# Supplementary Note: Stepwise Mutation of a Minibinder Against an Actinomycete Thiol-Disulfide Oxidoreductase

## Target and site

The target is a thiol-disulfide oxidoreductase from Actinomycetes, possibly a single domain of the full protein. Enzymes of this class exchange electrons between thiols and disulfides.

Target sequence: MRRGLMLNDGDCGFCMRTAALVPRLGVDIDASTIQEVDLAALGVDADRAQVEMPYVHPDGRVDYGHRAFAAILATGPLPWRAVSRVMTSRAVDPLARRAYHWVAANREKLPGGTPSCALPPAAG

The site is mostly helical. Target residues F14, R17, T18, L21, R24 and L25 line one stretch; F69, L73, W80 and V83 form a second; L95, R98, A99, W102, V103, N106 and K109 form a third. Loop residues G26, P77, L110 and P111 complete it. The surface is largely oily and rich in aromatics, with basic residues (R17, R24, R98, K109) around it.

The binder is a 93-residue minibinder that meets this site mainly through its helices 2 and 3.

Starting design: GMDEALEEMADIAEEAGDPELAELFRDWAEFFREQLPEILSDLPGRVFVAFLLTFQFHVLARNVSKNAKSPRLRRRFRRLRRRFRRELRRLLQ

Backbone model:
């Protein structure tokens, strides 16, 4: 594959809305959802993909969670490459990992969240 | 508070021709009005939300830089940026 592939959760409204903004950063990636692809064929661990967003590198390596986001930023302009280095630095990495686990626990409550059980049903 | 800053971000996004981003900021404003005490009680959550809002604010800043022709809108955006920084500091306390 020519460009890395970001795989967000298509059943998560927050994830979809956030993923839609990622190309606007100037990064060089393609996007799809974990529901639309064959995860096993891509080498993606399906259990991890449920809690941490995967990124499949052009060479086939897979990163998850905050490291996936850092890898995506590394494809972009210099300022985002610097942010990528900070996110994976020894001092910041543990907090970034904990922040990402917080997201996994709360993503249905974040803006745009579905499934409907956690939010009032849409009227229209 | 942060909800008011986010509503102003939405207004600026609308004026800059970005209704999808405007809707996102309005939903964040609603989030802060309704869910702040329950799920932002711990630091990792506050850090994530602060980072994500900074990221989304950067997207708005690029749009304003490219599309806002009015000196009035640019001044309004600079005031908003200062307000947003203040609210981020409060969130991360």
């Amino acid at each position: 594959m020519r460009r890395g592939l970001m795989l967000n959760d298509g059943d998560c409204g927050f994830c979809m809305r956030t993923a839609a903004l990622v190309p606007r950063l100037g990064v060089d990636i393609d996007a799809s959802t974990i529901q639309e692809v064959d995860l096993a064929a891509l080498g993606v661990d399906a259990d991890r993909a449920q809690v941490e967003m995967p990124y499949v590198h052009p060479d086939g390596r897979v990163d998850y969670g905050h490291r996936a986001f850092a890898a995506i930023l590394a494809t972009g302009p210099l300022p985002w490459r610097a942010v990528s280095r900070v996110m994976t630095s020894r001092a910041v990495d543990p907090l970034a990992r904990r922040a990402y686990h917080w997201v996994a626990a709360n993503r249905e409550k974040l803006p745009g969240g579905t499934p409907s059980c956690a939010l009032p049903p849409a009227a229209g | 508070g942060m909800d008011e800053a986010l509503e102003e971000m939405a207004d600026i996004a609308e004026e800059a021709g970005d209704p999808e981003l405007a809707e996102l900021f309005r939903d964040w404003a609603e989030f802060f009005r309704e869910q702040l005490p329950e799920i932002l009680s711990d630091l990792p959550g506050r850090v994530f939300v602060a980072f994500l809002l900074t990221f989304q604010f950067h997207v708005l800043a690029r749009n304003v830089s490219k599309n806002a022709k009015s000196p009035r809108l640019r001044r309004r955006f600079r005031r908003l940026r200062r307000r947003f920084r203040r609210e981020l500091r409060r969130l991360l306390q």

Each step tries one or two mutations on the running best. Everything reported here is computed: a structure prediction model's view of the interface, not a laboratory measurement, decides each outcome.

## Step 1: D18Q/N63R

D18, in a binder loop, forms a salt bridge with target R24. N63, on helix 3, makes only marginal contact with the same arginine. The mutations replace the acid with a neutral amide and the asparagine with a base.

The D18Q/N63R variant's predicted grip on the target is looser than before, and the starting design remains the running best. Neither new side chain is placed reliably, so no new contacts can be read. A likely reason is charge: R24 loses an acidic partner and gains a basic neighbor.

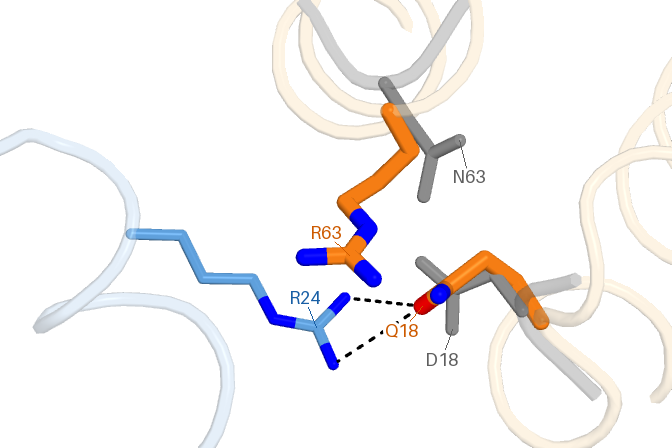
Close-up of D18Q/N63R near target R24, with old side chains in gray, new ones in orange and target residues in blue. The close-ups each come from a single predicted structure, whose polar contacts are dashed; only those that persist from model to model count as bonds in the text.

## Step 2: F48K/H58L

Both residues sit on helix 3. F48 packs against target F14, W102 and V103, while H58 packs against target W80. The mutations put a charged lysine at 48 and an aliphatic leucine at 58.

Binding was evaluated computationally for F48K/H58L, which is predicted to hurt binding badly; the running best is unchanged. The model gives no dependable position for either residue. Placing a positive charge among oily target residues probably contributes, though the pair is not separated.

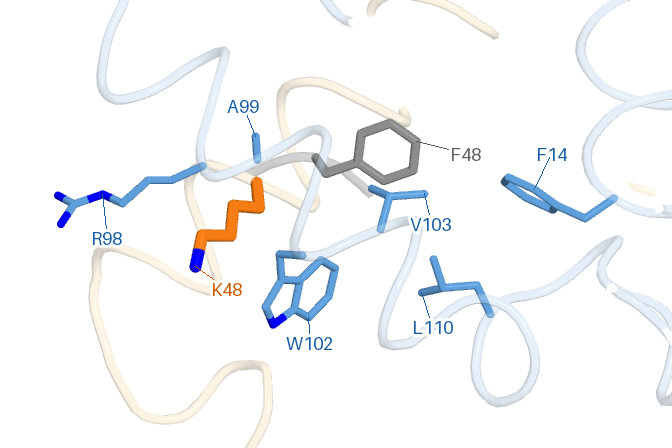
Close-up of F48K, with target F14, R98, A99, W102, V103 and L110.

## Step 3: D18L/V59A

D18 is again the loop residue paired with target R24. V59, on helix 3, packs against that same arginine. Here the acid becomes leucine and the valine shrinks to alanine.

Our model suggests that D18L/V59A strongly hinders recognition of the target, so the mutations are not kept. The contacts of both new residues are unresolved. The variant removes a charge partner and some packing bulk from R24 at once, which plausibly explains the loss without dividing it between the two.

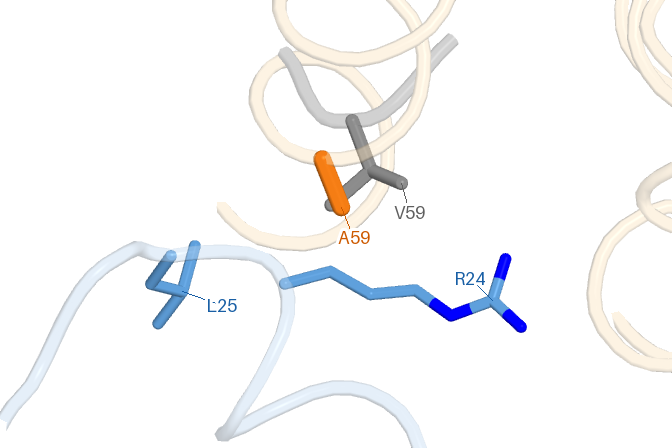
Close-up of V59A, with target R24 and L25.

## Step 4: I39E/F55M

I39, on helix 2, packs on target W102 and K109, and its backbone hydrogen-bonds to W102. F55, on helix 3, packs on target L21, V22 and L25. The mutations introduce an acid at 39 and a flexible, unbranched side chain at 55.

The modelled interaction between the target and the I39E/F55M variant benefits, and both mutations are carried forward. E39 keeps the backbone hydrogen bond and adds a salt bridge with K109. M55 retains only L25, while the unchanged P44 gains contacts with target L95 and A99. The new charge pairing is a reasonable explanation, but F55M's share is unknown.

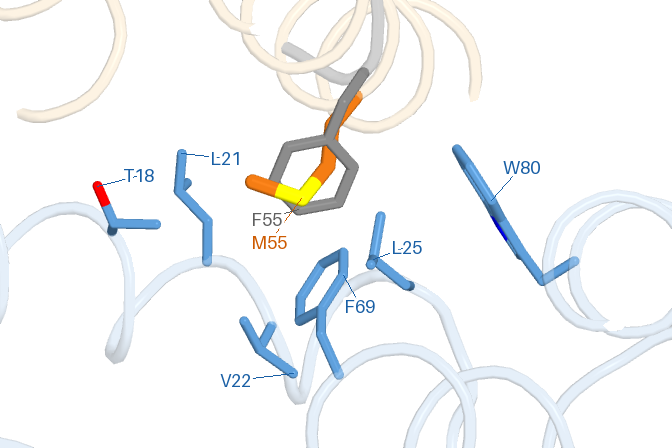
Close-up of F55M, with target T18, L21, V22, L25, F69 and W80.

## Step 5: Q56E/H58Y

Two more helix 3 residues change. Q56 packs on target L21, and H58 packs on target W80. Glutamate replaces the first and tyrosine the second.

The predicted binding outcome for Q56E/H58Y, with the running best as the point of comparison, is a gain, and both mutations are carried forward. E56 still packs on L21. Y58 keeps W80 and adds L25, E39 regains packing on W102, and P44 loses A99. The larger aromatic at 58 may account for the added contact; nothing in the contacts shows what the charge at 56 contributes.

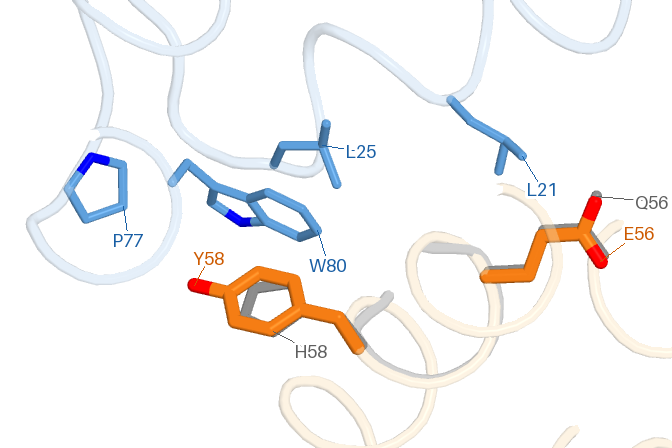
Close-up of H58Y/Q56E, with target L21, L25, P77 and W80.

## Step 6: E39L/Y58I

E39 now has a salt bridge with target K109, packing on W102, N106 and K109, and the backbone hydrogen bond to W102. Y58 packs on target L25 and W80. Both become aliphatic.

For the E39L/Y58I variant, the interface with the target is predicted to bind worse, and the running best stands. L39 retains only packing on W102, and I58 only packing on W80. The result is consistent with losing both a charge partner for K109 and the breadth of the tyrosine ring.

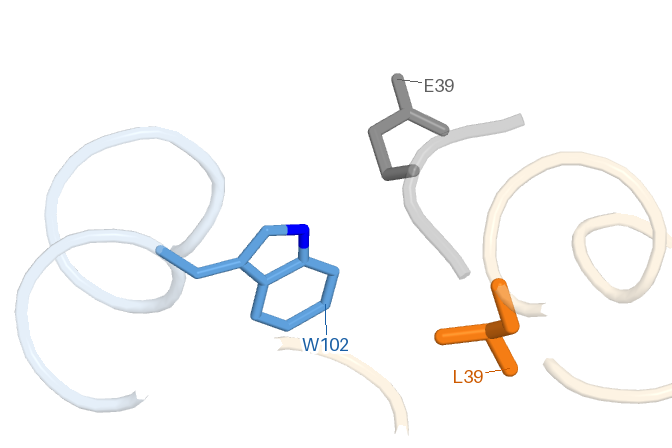
Close-up of E39L near target W102, with the old binder laid onto the new pose.

## Step 7: L21D/W28Y

Both residues are on helix 2. The binder's L21 makes slight contact with the target's L21 and R24, and W28 packs on target P111. An acid replaces the leucine, and a smaller aromatic replaces the tryptophan.

The L21D/W28Y variant's grip on the target is predicted to be looser than before, so neither mutation is adopted. Yet D21 forms a salt bridge with R24, Y28 still packs on P111, and V47 gains contact with A99. The smaller ring at 28 may cover less surface, but the contacts do not really explain the loss.

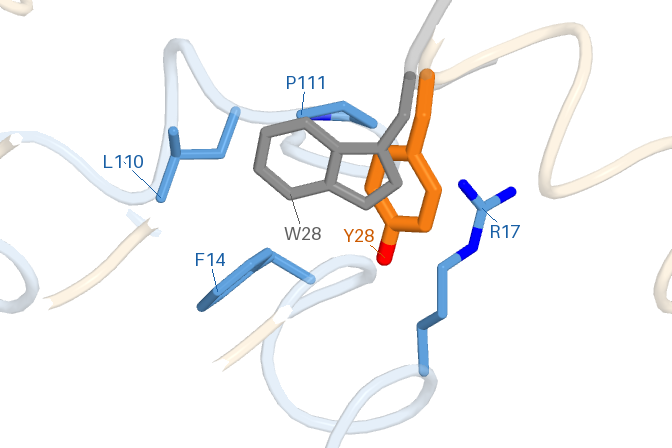
Close-up of W28Y, with target F14, R17, L110 and P111.

## Step 8: M55W/Y58L

M55 packs on target L21, L25 and W80, and its helix 3 neighbor Y58 packs on L25 and W80. The mutations place a bulky aromatic at 55 and an aliphatic at 58.

Binding was evaluated in the model for M55W/Y58L, which is predicted to hurt binding severely; the running best is retained. W55 touches more of the target than M55 did, reaching T18, L21, V22, L25, F69 and W80. L58, however, keeps only W80, and E39 loses its packing on W102. Tryptophan may be too bulky for this spot, although the longer contact list alone would not predict such a loss.

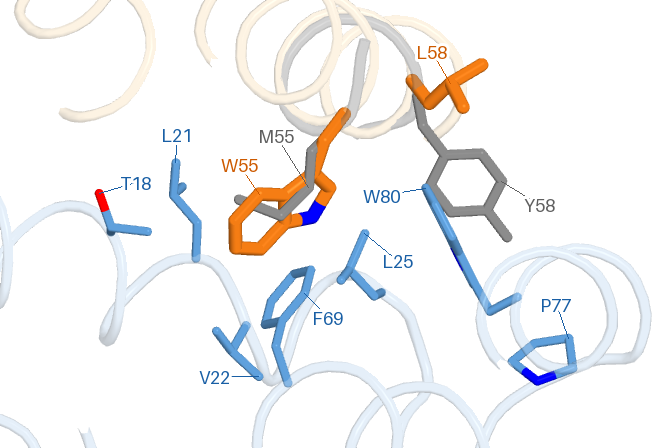
Close-up of M55W/Y58L, with target T18, L21, V22, L25, F69, P77 and W80.

## Step 9: W28L

This step changes W28 alone. The helix 2 tryptophan packs on target P111, and leucine takes its place.

Our model suggests that W28L greatly hinders recognition of the target, and W28 stays. The new side chain has no trustworthy placement. Because the mutation stands alone, the predicted loss belongs to it. Leucine lacks the broad aromatic surface that suits a proline, which is the likely reason.

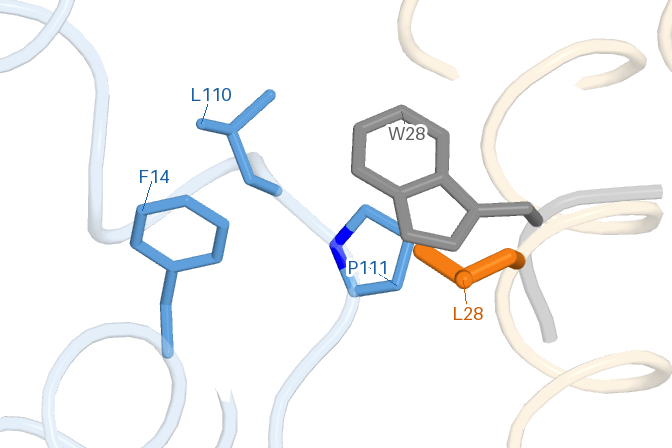
Close-up of W28L, with target F14, L110 and P111 and the variant laid onto the earlier design's pose.

## Step 10: E39D/V47E

E39 again pairs with target K109 and packs around W102 and N106. V47, on helix 3, packs on target L95. The first mutation shortens the acid; the second puts an acid in place of valine.

The predicted interaction between the target and the E39D/V47E variant suffers heavily, and the running best does not change. Neither contact survives in a form that can be read with confidence. A charge facing oily L95 is a plausible cause, and the shorter reach of aspartate toward K109 may add to it.

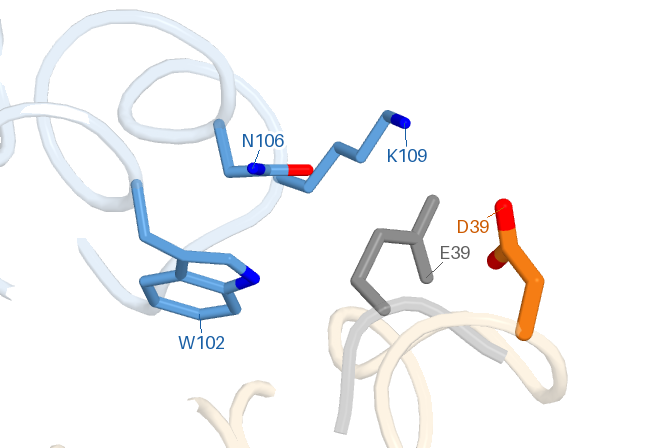
Close-up of E39D, with target W102, N106 and K109 and the variant laid onto the earlier design's pose.

## Step 11: D18N/D27N

D18 in the loop and D27 on helix 2 form salt bridges with target R24 and R17 respectively. Both become asparagine, nearly the same size but uncharged.

The predicted binding outcome for D18N/D27N, with the running best as the point of comparison, is a heavy loss, and both aspartates stay. The model cannot place either asparagine securely. Since size hardly changes, the missing negative charges opposite two arginines are the likely reason.

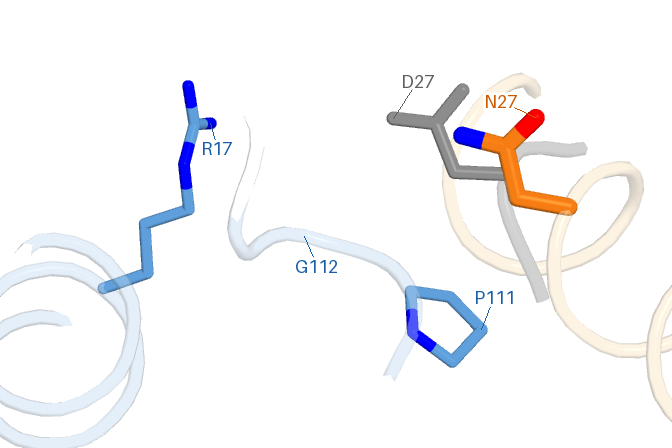
Close-up of D27N, with target R17, P111 and G112.

## Step 12: M55F/V59R

M55 packs on target L21, L25 and W80, and V59 on target R24, both from helix 3. The mutations restore the starting phenylalanine at 55 and introduce arginine at 59.

For the M55F/V59R variant, the interface with the target is predicted to bind far worse, and the running best holds. No contacts can be assigned reliably to either new residue. Arginine at 59 would set like charges beside each other at R24, a probable contributor, but the effect of M55F cannot be separated.

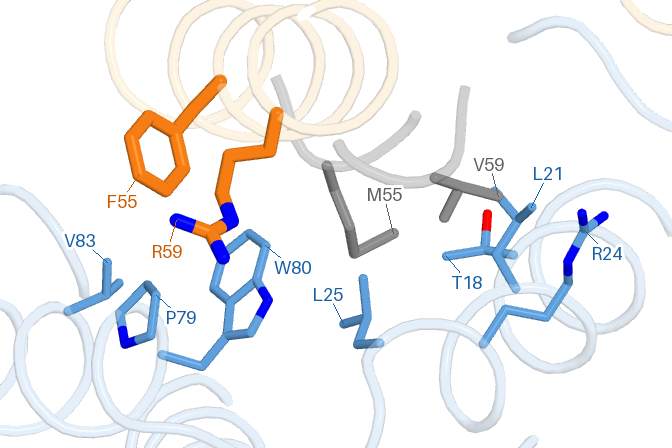
Close-up of M55F/V59R, with target T18, L21, R24, L25, P79, W80 and V83 and the variant laid onto the earlier design's pose.

## Step 13: L24D/L52R

L24, on helix 2, packs on target R17 and L21. L52, on helix 3, packs on target F14. Each leucine becomes a charged residue, one acidic and one basic.

The L24D/L52R variant's predicted grip on the target is much looser than before, and both leucines remain. The modelled positions of the new side chains are too uncertain to interpret. Putting charges where oily side chains met L21 and F14 probably costs favorable packing.

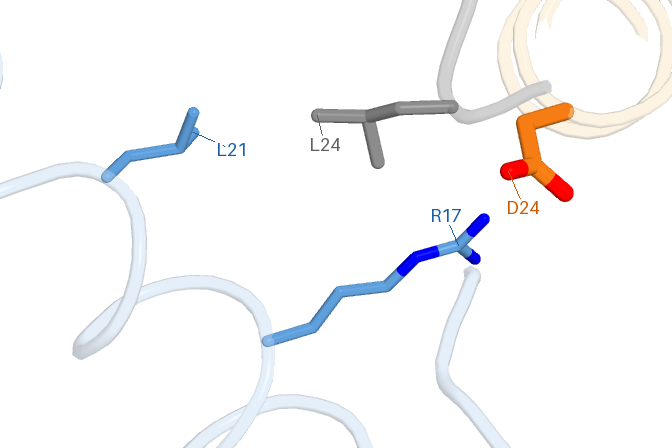
Close-up of L24D, with target R17 and L21 and the variant laid onto the earlier design's pose.

## Step 14: L52Y

L52 changes alone here. It packs on target F14 from helix 3, and tyrosine replaces it.

Binding was evaluated computationally for L52Y, which is predicted to help binding, and the mutation is carried forward. Y52 keeps F14, adds packing on T18 and L21, and hydrogen-bonds to T18. E39 loses its packing on W102. The larger aromatic side chain, with its polar hydroxyl, suits a spot that offers both oily and polar partners.

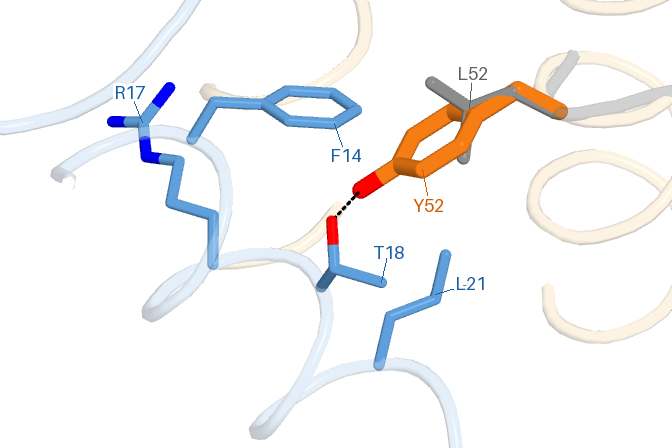
Close-up of L52Y, with target F14, R17, T18 and L21.

## Step 15: D27E/Y52D

D27 forms its salt bridge with target R17, and Y52 holds the contacts with F14, T18 and L21. The mutations lengthen the acid at 27 and replace the tyrosine with a small acid.

Our model suggests that D27E/Y52D hinders recognition of the target, so the running best is kept. E27 preserves the R17 salt bridge, packs on P111 and hydrogen-bonds to the backbone of G112; N63 also gains a hydrogen bond to R24. Against this, D52 only grazes F14 and T18, and E39 loses its backbone hydrogen bond to W102. The lost tyrosine packing is the likelier cause, though the pair does not prove it.

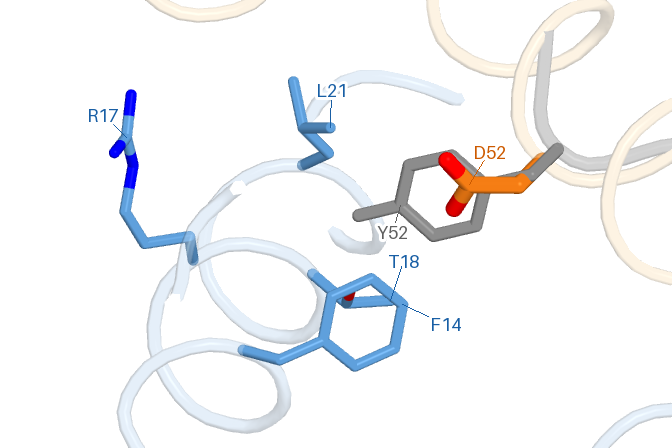
Close-up of Y52D, with target F14, R17, T18 and L21.

## Step 16: F48M/Y58R

F48 packs on target F14, W102 and V103, and Y58 on target L25 and W80. Methionine replaces the phenylalanine, and arginine replaces the tyrosine.

The modelled interaction between the target and the F48M/Y58R variant suffers greatly, and neither mutation is adopted. M48 touches A99 and V103 but not F14 or W102, and R58 keeps only W80. V47 loses L95, while Y52 loses L21 and its hydrogen bond to T18, gaining only V103; V59 gains L21. Losing two aromatic side chains from an aromatic-rich site plausibly explains the drop.

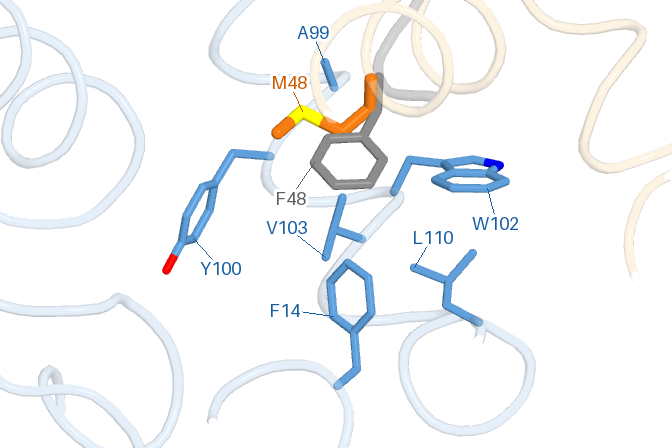
Close-up of F48M, with target F14, A99, Y100, W102, V103 and L110.

## The overall best design

The overall best is the running best from step 14, which carries I39E, L52Y, F55M, Q56E and H58Y. Its interface is predicted to be far better than that of the starting design.

Final design: GMDEALEEMADIAEEAGDPELAELFRDWAEFFREQLPEELSDLPGRVFVAFYLTMEFYVLARNVSKNAKSPRLRRRFRRLRRRFRRELRRLLQ

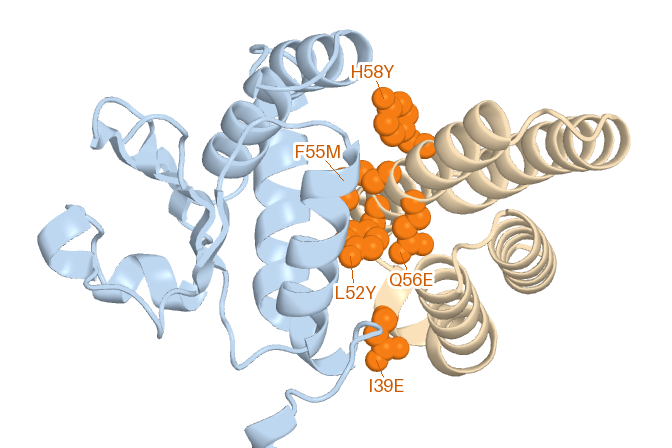
The whole final complex, with the target in pale blue, the binder in pale orange and the side chains that differ from the start as orange spheres.

## What this target wants from a binder

The predictions favor an oily, aromatic core with acids placed opposite the target's basic residues. The clearest evidence comes from the two positions changed alone. At 28, tryptophan against P111 is strongly preferred to leucine, and tyrosine fares no better in a paired test. At 52, tyrosine improves on leucine by engaging F14, T18 and L21; aspartate and arginine there both appear in losing pairs.

The remaining lessons rest on paired mutations and are less certain. Acids suit positions 18 and 27, facing R24 and R17: every neutral replacement appears in a losing variant, and glutamate at 27 keeps its salt bridge without rescuing its pair. Glutamate at 39 suits K109, while leucine and aspartate there both accompany losses. Phenylalanine at 48 looks best among F14, W102 and V103, and tyrosine at 58 looks best against L25 and W80. Position 55 appears to favor methionine over phenylalanine or tryptophan, even though tryptophan makes more contacts. Oily residues at 24, 47 and 59 are worth keeping.

What to avoid, on these predictions, is charge in the oily core, a basic residue beside R24, and trimming the aromatics. Nor is adding contacts enough: several variants gain some and are still predicted to bind worse.